# A nanobody against a barrier-to-autointegration factor-like protein

The surface covered by this binder, a nanobody, lay on a barrier-to-autointegration factor-like protein from Cololabis saira. It combined the target's C-terminal helix with a helix-and-loop stretch near its N-terminus, offering nonpolar side chains bordered by charged ones. None of these binders was made or assayed, and every structure and outcome was computed.

Target sequence: MADDTKKHRAFVAELMWSKPVTALPGIGEKKLGKNLRTQGFTRASAVLGHFVQMGRDPEKFKKWLKDDIRAKIHQADLCTRALVEWCDAFL

Starting nanobody: QVQLQESGGGLVQPGGSLRLSCAASGTIVSEHVMGWYRQAPGKERELVASILSVGLELYAESVEGRFTISRDNVKNTLYLQMNSLKPEDTAMYYCRDHGSNSWGQGTQVTVSS

Predicted complex (target, then binder):
Amino acid sequence: MADDTKKHRAFVAELMWSKPVTALPGIGEKKLGKNLRTQGFTRASAVLGHFVQMGRDPEKFKKWLKDDIRAKIHQADLCTRALVEWCDAFL
Amino acid sequence: QVQLQESGGGLVQPGGSLRLSCAASGTIVSEHVMGWYRQAPGKERELVASILSVGLELYAESVEGRFTISRDNVKNTLYLQMNSLKPEDTAMYYCRDHGSNSWGQGTQVTVSS
Repeated sequence: MADDTKKHRAFVAELMWSKPVTALPGIGEKKLGKNLRTQGFTRASAVLGHFVQMGRDPEKFKKWLKDDIRAKIHQADLCTRALVEWCDAFL
Repeated sequence: QVQLQESGGGLVQPGGSLRLSCAASGTIVSEHVMGWYRQAPGKERELVASILSVGLELYAESVEGRFTISRDNVKNTLYLQMNSLKPEDTAMYYCRDHGSNSWGQGTQVTVSS
């Protein structure tokens, strides 16, 4: 019973996490997907984990996408909105 | 006031198809996370599929490849296309607007061998 909440969050995370990083809005295969994989982010779960590790701070995460992953502003906005929405709905 | 009305359920043979609809009012289906849930007798309600406002689609492992969530923003309607139906898909199916945490009344899907 006490473990059901933790298992539920892991299960919902696995729903999203069966997808490659290119399933994230704004993340295409040619540039951003390649850049993410080069930094060790091969699945959407790793990117969400990083977002959570940054405190779910949209501005901090967008800055990381722009500065380190080289996303354009529009791409960073789309990806960040998806992660914020997902976390609000399921976590 | 948000209202969600499911339709399209019914009795179908294994391997068959159904398309569920969720007509929404008082909310805009493209602006919120929308989801389909199901509940079989004696079981807890479980997430089947969801679609984010930015268009990301998420599916339970048990339905991946067989079910497709979609929406028609002109009709303000959420859909669930259900293919290759199995007896274990038998359940009451509910539409949910995560923005307002509103639920529909449900539509029954029965897959009988």

Residues are numbered sequentially along each chain, not by an antibody scheme. Each variant was built on, and compared with, the best design so far, called the reference. Initially, the binder's CDR2 loop reached across both target segments, while Val33 in CDR1 and His98 in CDR3 lay against the end of the C-terminal helix.

## The C-terminal helix and its neighboring loop

With serine in place of the binder's Val33, the first variant was predicted to be a worse binder than the reference. Valine had packed against the target's Glu85, Ala89 and Phe90, whereas the variant could not be placed reliably. Serine probably offered too little nonpolar surface for this patch.

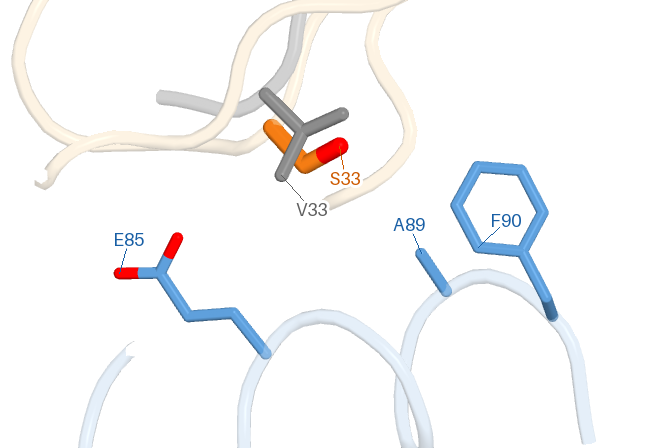
Serine in place of Val33 near the target's Glu85, Ala89 and Phe90, with the old side chain gray, the new one orange and target residues blue. The close-ups each come from a single predicted structure, whose polar contacts are dashed; the text goes by what most predictions agree on, which may be fewer bonds.

With valine in place of Leu52 and tryptophan in place of Leu56, predicted affinity rose above the reference. Val52 kept leucine's contacts with the target's Ala82, Glu85 and Trp86. Leu56 had touched only Ala23 and Pro25, but tryptophan packed against Met16, Leu24, Pro25, Ala82 and Trp86 and hydrogen-bonded to the Ala23 backbone. The binder's Val54 also reached the target's Leu78, and its Glu44 and Glu46 met Lys7 and Phe11. A broad ring bridging both target segments was a plausible cause, though the edits were not separated. Both were carried forward.

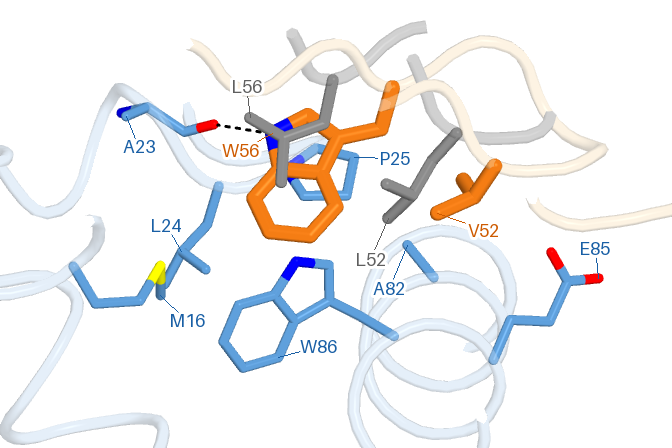
Valine in place of Leu52 and tryptophan in place of Leu56, with the target's Met16, Ala23, Pro25, Ala82 and Trp86.

## Lys19 and the surface around Trp86

Phenylalanine in place of both Leu58 and Tyr59 made the binder bind worse in the prediction. Phe58 kept leucine's contacts with the target's Leu15, Met16, Lys19 and Trp86. Phe59, however, only grazed Lys19, where tyrosine had made a backbone hydrogen bond, and the binder's Val52 lost Trp86. Those losses suggested a small shift of the loop, attributable to either edit.

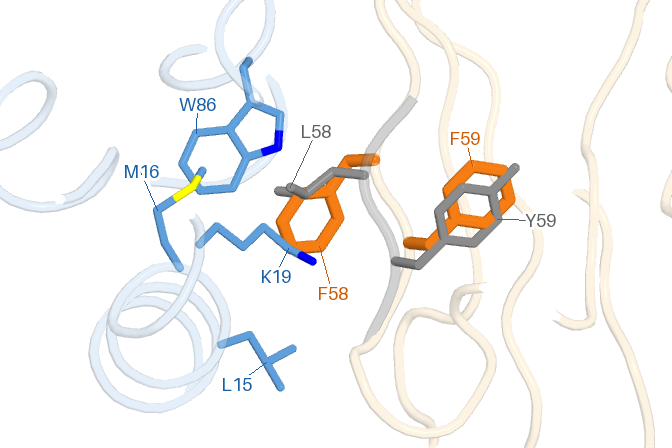
Phenylalanine in place of Leu58 and Tyr59, with the target's Leu15, Met16, Lys19 and Trp86.

Benchmarked against the reference, a variant with threonine in place of Leu58, lysine in place of Arg96 and tryptophan in place of His98 ranked lower for predicted binding. Threonine gave up leucine's packing and merely brushed the target's Trp86, probably for lack of reach. Lys96 lost arginine's marginal contact with His8, while Trp98 stayed on Ala89 and Phe90 and added a hydrogen bond to the Ala89 backbone. Elsewhere, contacts with the target's Phe11, Trp86 and Lys19 disappeared.

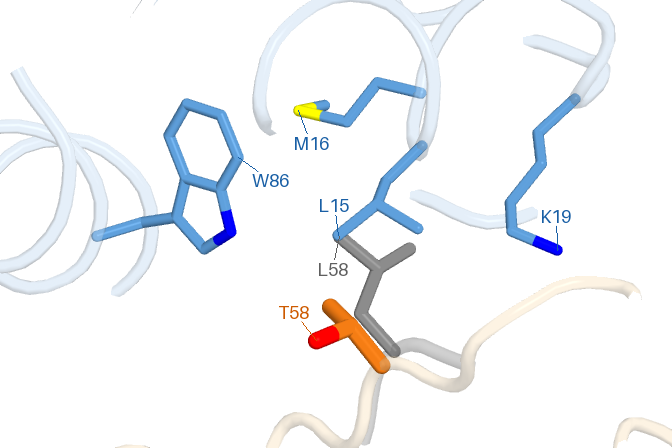
Threonine in place of Leu58, with the target's Leu15, Met16, Lys19 and Trp86.

The variant with isoleucine in place of both Val52 and Val54 was modelled as a weaker binder than the reference. Ile54 touched the same target residues as valine, Leu78, Arg81 and Ala82. Ile52 retained Ala82 and Glu85 but lost Trp86, so the added bulk apparently brought no better fit.

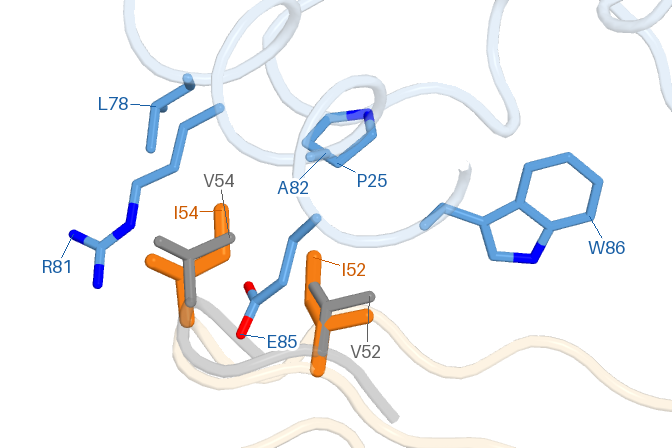
Isoleucine in place of Val52 and Val54, with the target's Leu78, Arg81, Ala82, Glu85 and Trp86.

Aspartate in place of Tyr59 gave a better predicted binder than the reference. Tyrosine had met the target's Lys19 through a backbone hydrogen bond, whereas aspartate formed a salt bridge, a likely benefit of matching lysine's positive charge. The binder's Ser50 gained a hydrogen bond to Trp86, and its Glu61 engaged Leu15 and Ser18. Although the Lys7 and Phe11 contacts went, as did Trp56's contact with Met16, this variant became the reference.

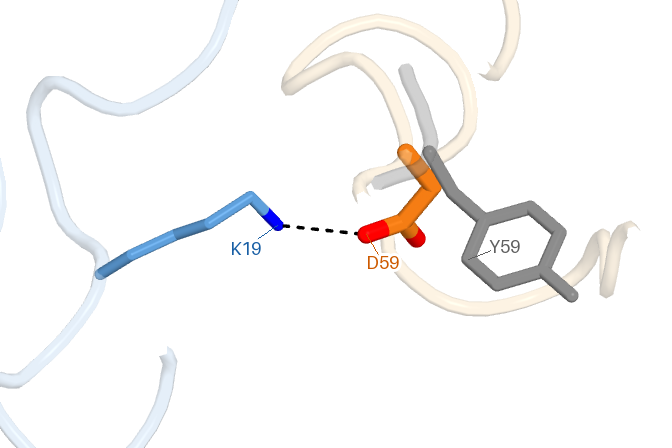
Aspartate in place of Tyr59, beside the target's Lys19.

## The middle of the CDR2 face

With alanine in place of Trp56, computed affinity sank far below the reference. Tryptophan had hydrogen-bonded to the target's Ala23 backbone and packed against Leu24, Pro25, Ala82, Leu83 and Trp86. The variant had no dependable binding pose. A methyl group could neither fill that space nor donate the bond, so this single edit pointed to Trp56 as an anchor.

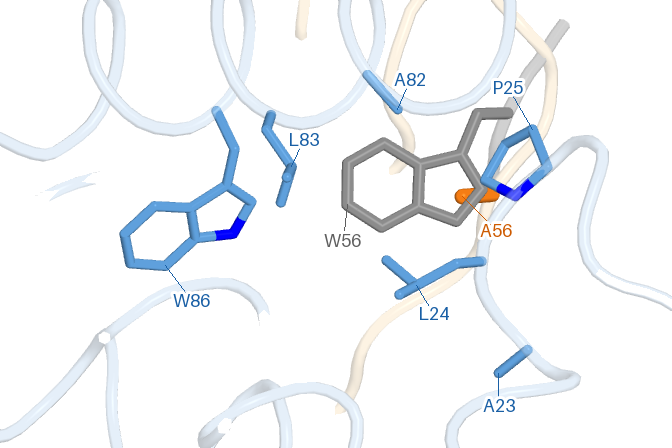
Alanine in place of Trp56, with the target's Ala23, Leu24, Pro25, Ala82, Leu83 and Trp86.

Tryptophan in place of Val52 made the nanobody bind far worse in the model. Valine had sat against the target's Ala82, Glu85 and Trp86, and no convincing complex emerged with the replacement. A site that had accommodated valine, leucine and isoleucine probably had no room for an indole ring.

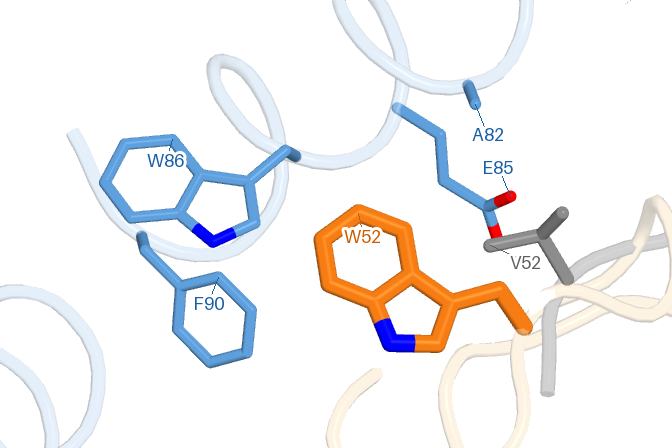
Tryptophan in place of Val52, with the target's Ala82, Glu85, Trp86 and Phe90.

A variant combining leucine in place of Ser50, glycine in place of Ser53 and serine in place of His98 ranked far below the reference for predicted binding. Ser50 had hydrogen-bonded to the target's Trp86 and touched Phe90, Ser53 had hydrogen-bonded to Glu85, and His98 had covered Ala89 and Phe90. The variant's position on the target was uncertain. Crowding at 50, flexibility at 53 or lost packing at 98 could each have contributed.

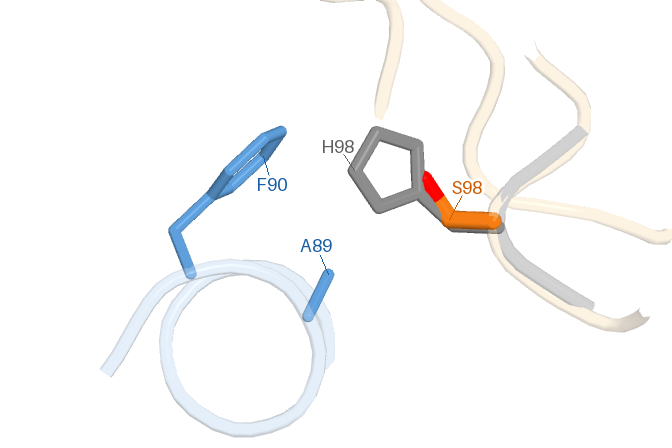
Serine in place of His98, overlaid on the reference's pose, with the target's Ala89 and Phe90.

## Glu85 and the CDR2 turn

Set against the reference, the variant with isoleucine in place of Val29, threonine in place of Val33 and alanine in place of Ser53 was a stronger predicted binder. Position 29 made no lasting target contact before or after. Thr33 left the target's Glu85 but stayed on Ala89 and Phe90, retaining the branched shape that serine had lacked. Ala53 lost the side-chain hydrogen bond to Glu85 but kept the backbone one, and the binder's Val54 gained its own backbone bond and packing there. The turn may have settled more closely around the glutamate, though no single edit could be credited. All three were kept.

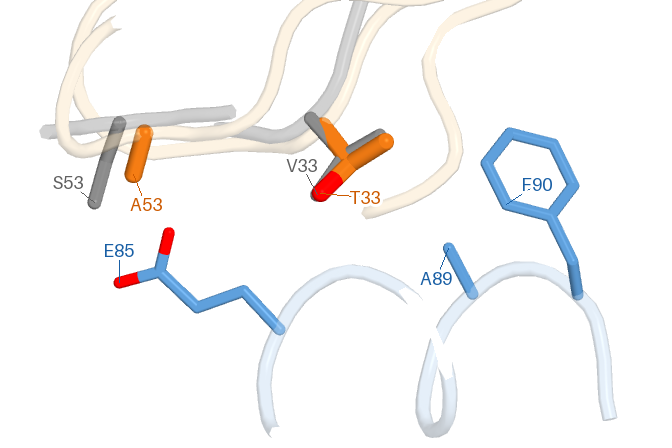
Threonine in place of Val33 and alanine in place of Ser53, with the target's Glu85, Ala89 and Phe90.

Proline in place of Val54 produced a far worse predicted binder than the reference. Valine had packed against the target's Leu78, Arg81, Ala82 and Glu85 and bonded to Glu85 through its backbone. No reliable pose was found for the variant. Proline lacks the amide hydrogen for that bond and may also have distorted the turn.

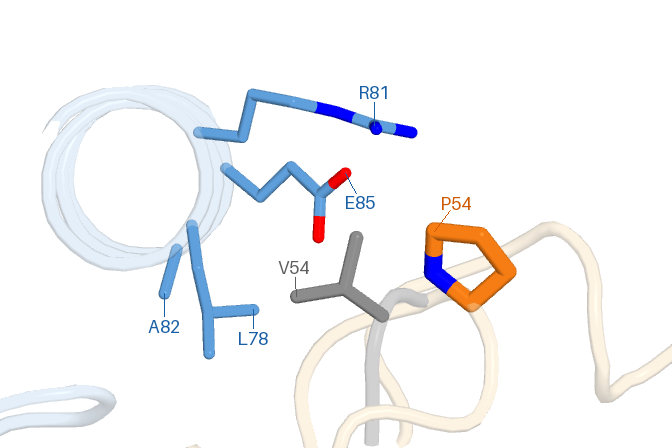
Proline in place of Val54, superimposed on the reference's pose, with the target's Leu78, Arg81, Ala82 and Glu85.

With valine in place of Thr33, serine in place of Ala53 and methionine in place of Leu58, expected affinity fell far below the reference. The two reversions restored their earlier contacts with the target's Glu85, but the binder's Val54 lost Glu85 and Arg81. Met58 kept leucine's contacts with Met16 and Lys19 while losing Trp86. Since Val33 and Ser53 had served in earlier references, methionine plausibly contributed to the large drop.

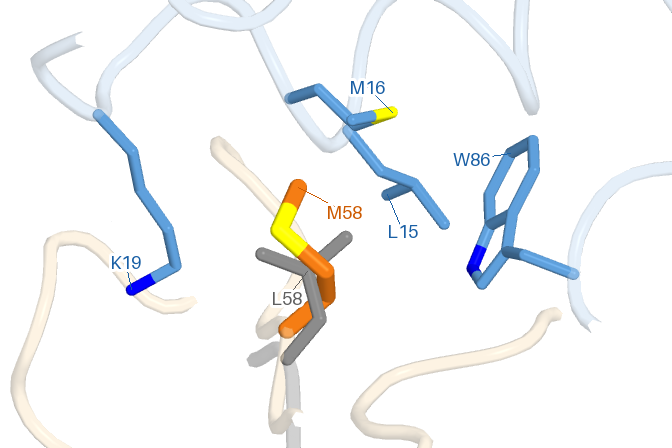
Methionine in place of Leu58, with the target's Leu15, Met16, Lys19 and Trp86.

Proline in place of Ala53, together with serine in place of Val54, made predicted binding far worse. Both original residues had bonded to the target's Glu85 through their backbones, and valine had also covered Leu78, Arg81 and Ala82. The variant's pose was unresolved, but the chemistry suggested two costs: proline removed a backbone donor, and serine removed nonpolar bulk.

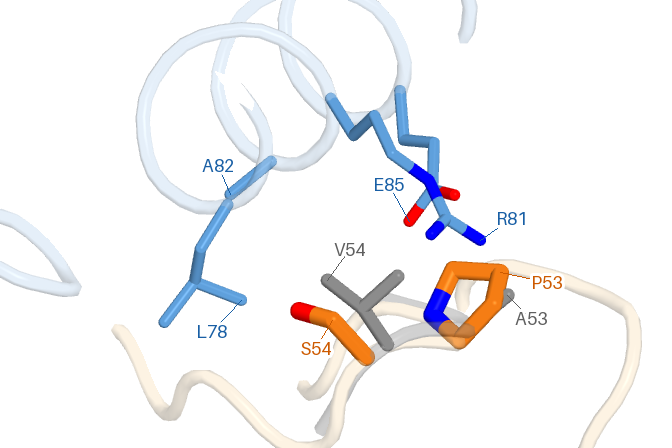
Proline in place of Ala53 and serine in place of Val54, laid onto the reference's pose, with the target's Leu78, Arg81, Ala82 and Glu85.

## Both strands of CDR2

The variant with histidine in place of Ala53 and tyrosine in place of Leu58 ranked far lower than the reference for computed binding. Ala53 had bonded to the target's Glu85, and Leu58 had packed against Met16, Lys19 and Trp86. Either larger side chain might have disturbed the fit, but without a trustworthy pose the contacts offered no explanation.

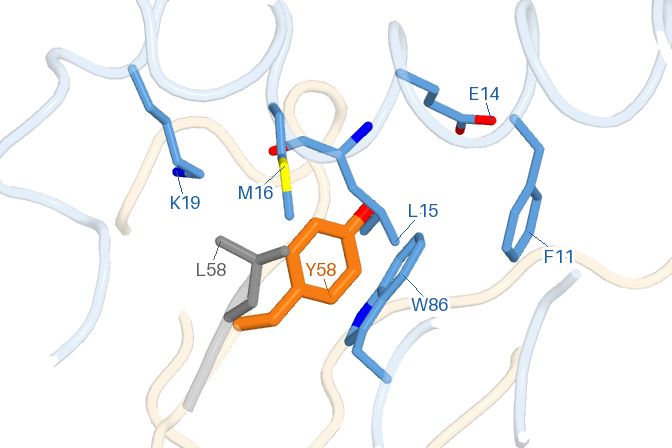
Tyrosine in place of Leu58, overlaid on the reference's pose, with the target's Leu15, Met16, Lys19 and Trp86.

With tyrosine in place of Val54 and glutamine in place of Leu58, the nanobody was predicted to be a far weaker binder than the reference. It could not be positioned with confidence. Tyrosine may have been too large for valine's seat by the target's Leu78 and Ala82, and glutamine too polar for leucine's by Met16 and Trp86.

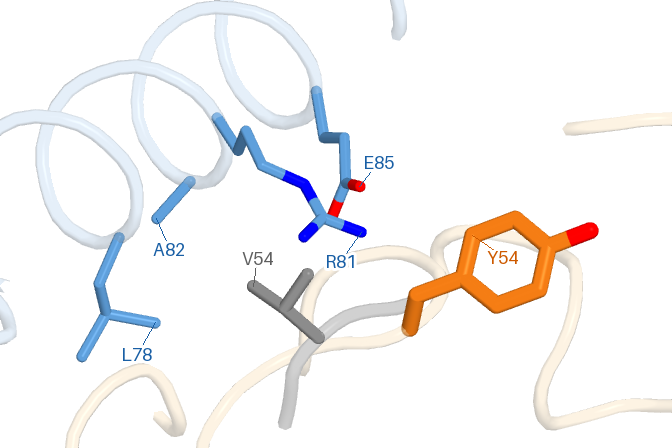
Tyrosine in place of Val54, superimposed on the reference's pose, with the target's Leu78, Arg81, Ala82 and Glu85.

Phenylalanine in place of Trp56 and isoleucine in place of Leu58 also gave a far worse predicted binder, again without a settled pose. Phenylalanine could not reproduce tryptophan's hydrogen bond to the target's Ala23, and isoleucine branches earlier than the leucine that had rested on Met16 and Trp86. Hydrophobicity alone appeared insufficient at one or both positions.

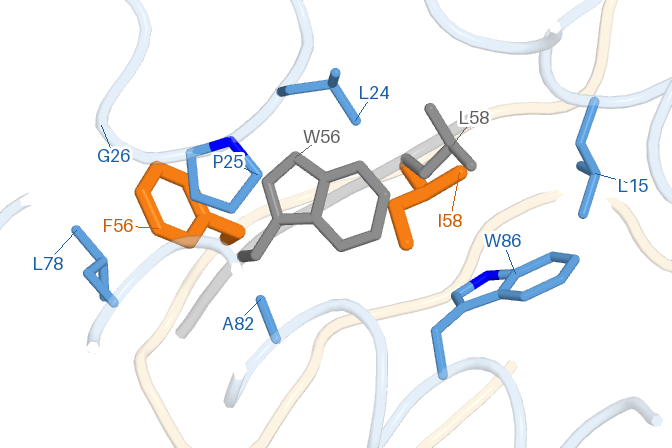
Phenylalanine in place of Trp56 and isoleucine in place of Leu58, laid onto the reference's pose, with the target's Leu15, Leu24, Pro25, Ala82 and Trp86.

With alanine in place of Ser50 and glycine in place of Ala53, modelled affinity sank far below the reference. Ala50 still touched the target's Phe90 but lost serine's hydrogen bond to Trp86. Gly53 scarcely met Glu85, where alanine had made a backbone bond. The binder's Val52 lost Ala82, and its Val54 lost Leu78 and Arg81, suggesting a loop that had loosened from the helix.

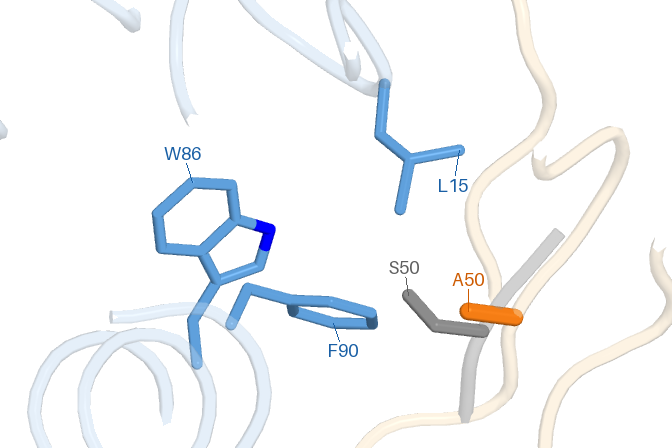
Alanine in place of Ser50, with the target's Leu15, Trp86 and Phe90.

## The whole interface

The best design carried Ile29, Thr33, Val52, Ala53, Trp56 and Asp59. It was predicted to bind far better than the starting nanobody, with a confidently modelled interface.

Final nanobody: QVQLQESGGGLVQPGGSLRLSCAASGTIISEHTMGWYRQAPGKERELVASIVAVGWELDAESVEGRFTISRDNVKNTLYLQMNSLKPEDTAMYYCRDHGSNSWGQGTQVTVSS

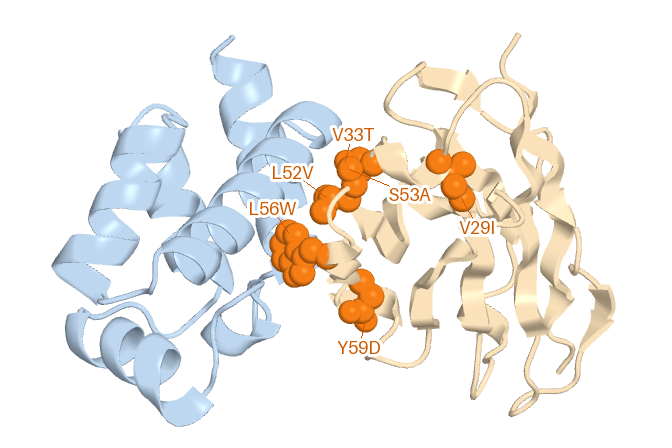
The final complex, with the target pale blue, the binder pale orange and side chains that differ from the start shown as orange spheres.

The predictions favored an interface carried by CDR2 around the target's Trp86. Binder position 56 suited tryptophan, which spanned both target segments and bonded to the Ala23 backbone. Positions 52 and 54 suited compact valines against the helix, and the backbones of Ala53 and Val54 held the target's Glu85. Aspartate at 59 complemented the target's Lys19. Serine at 50 bonded to Trp86, while Thr33 and His98 covered the target's Ala89 and Phe90. Leucine remained the preferred residue at 58, although every alternative had come with other edits.

The clearest changes to avoid, by these predictions, were alanine at 56, tryptophan at 52, proline at 54 and serine at 33, each tried alone. Combined edits also argued, less directly, against glycine or proline at 53, bulkier or polar side chains at 54, and removing the hydroxyl at 50.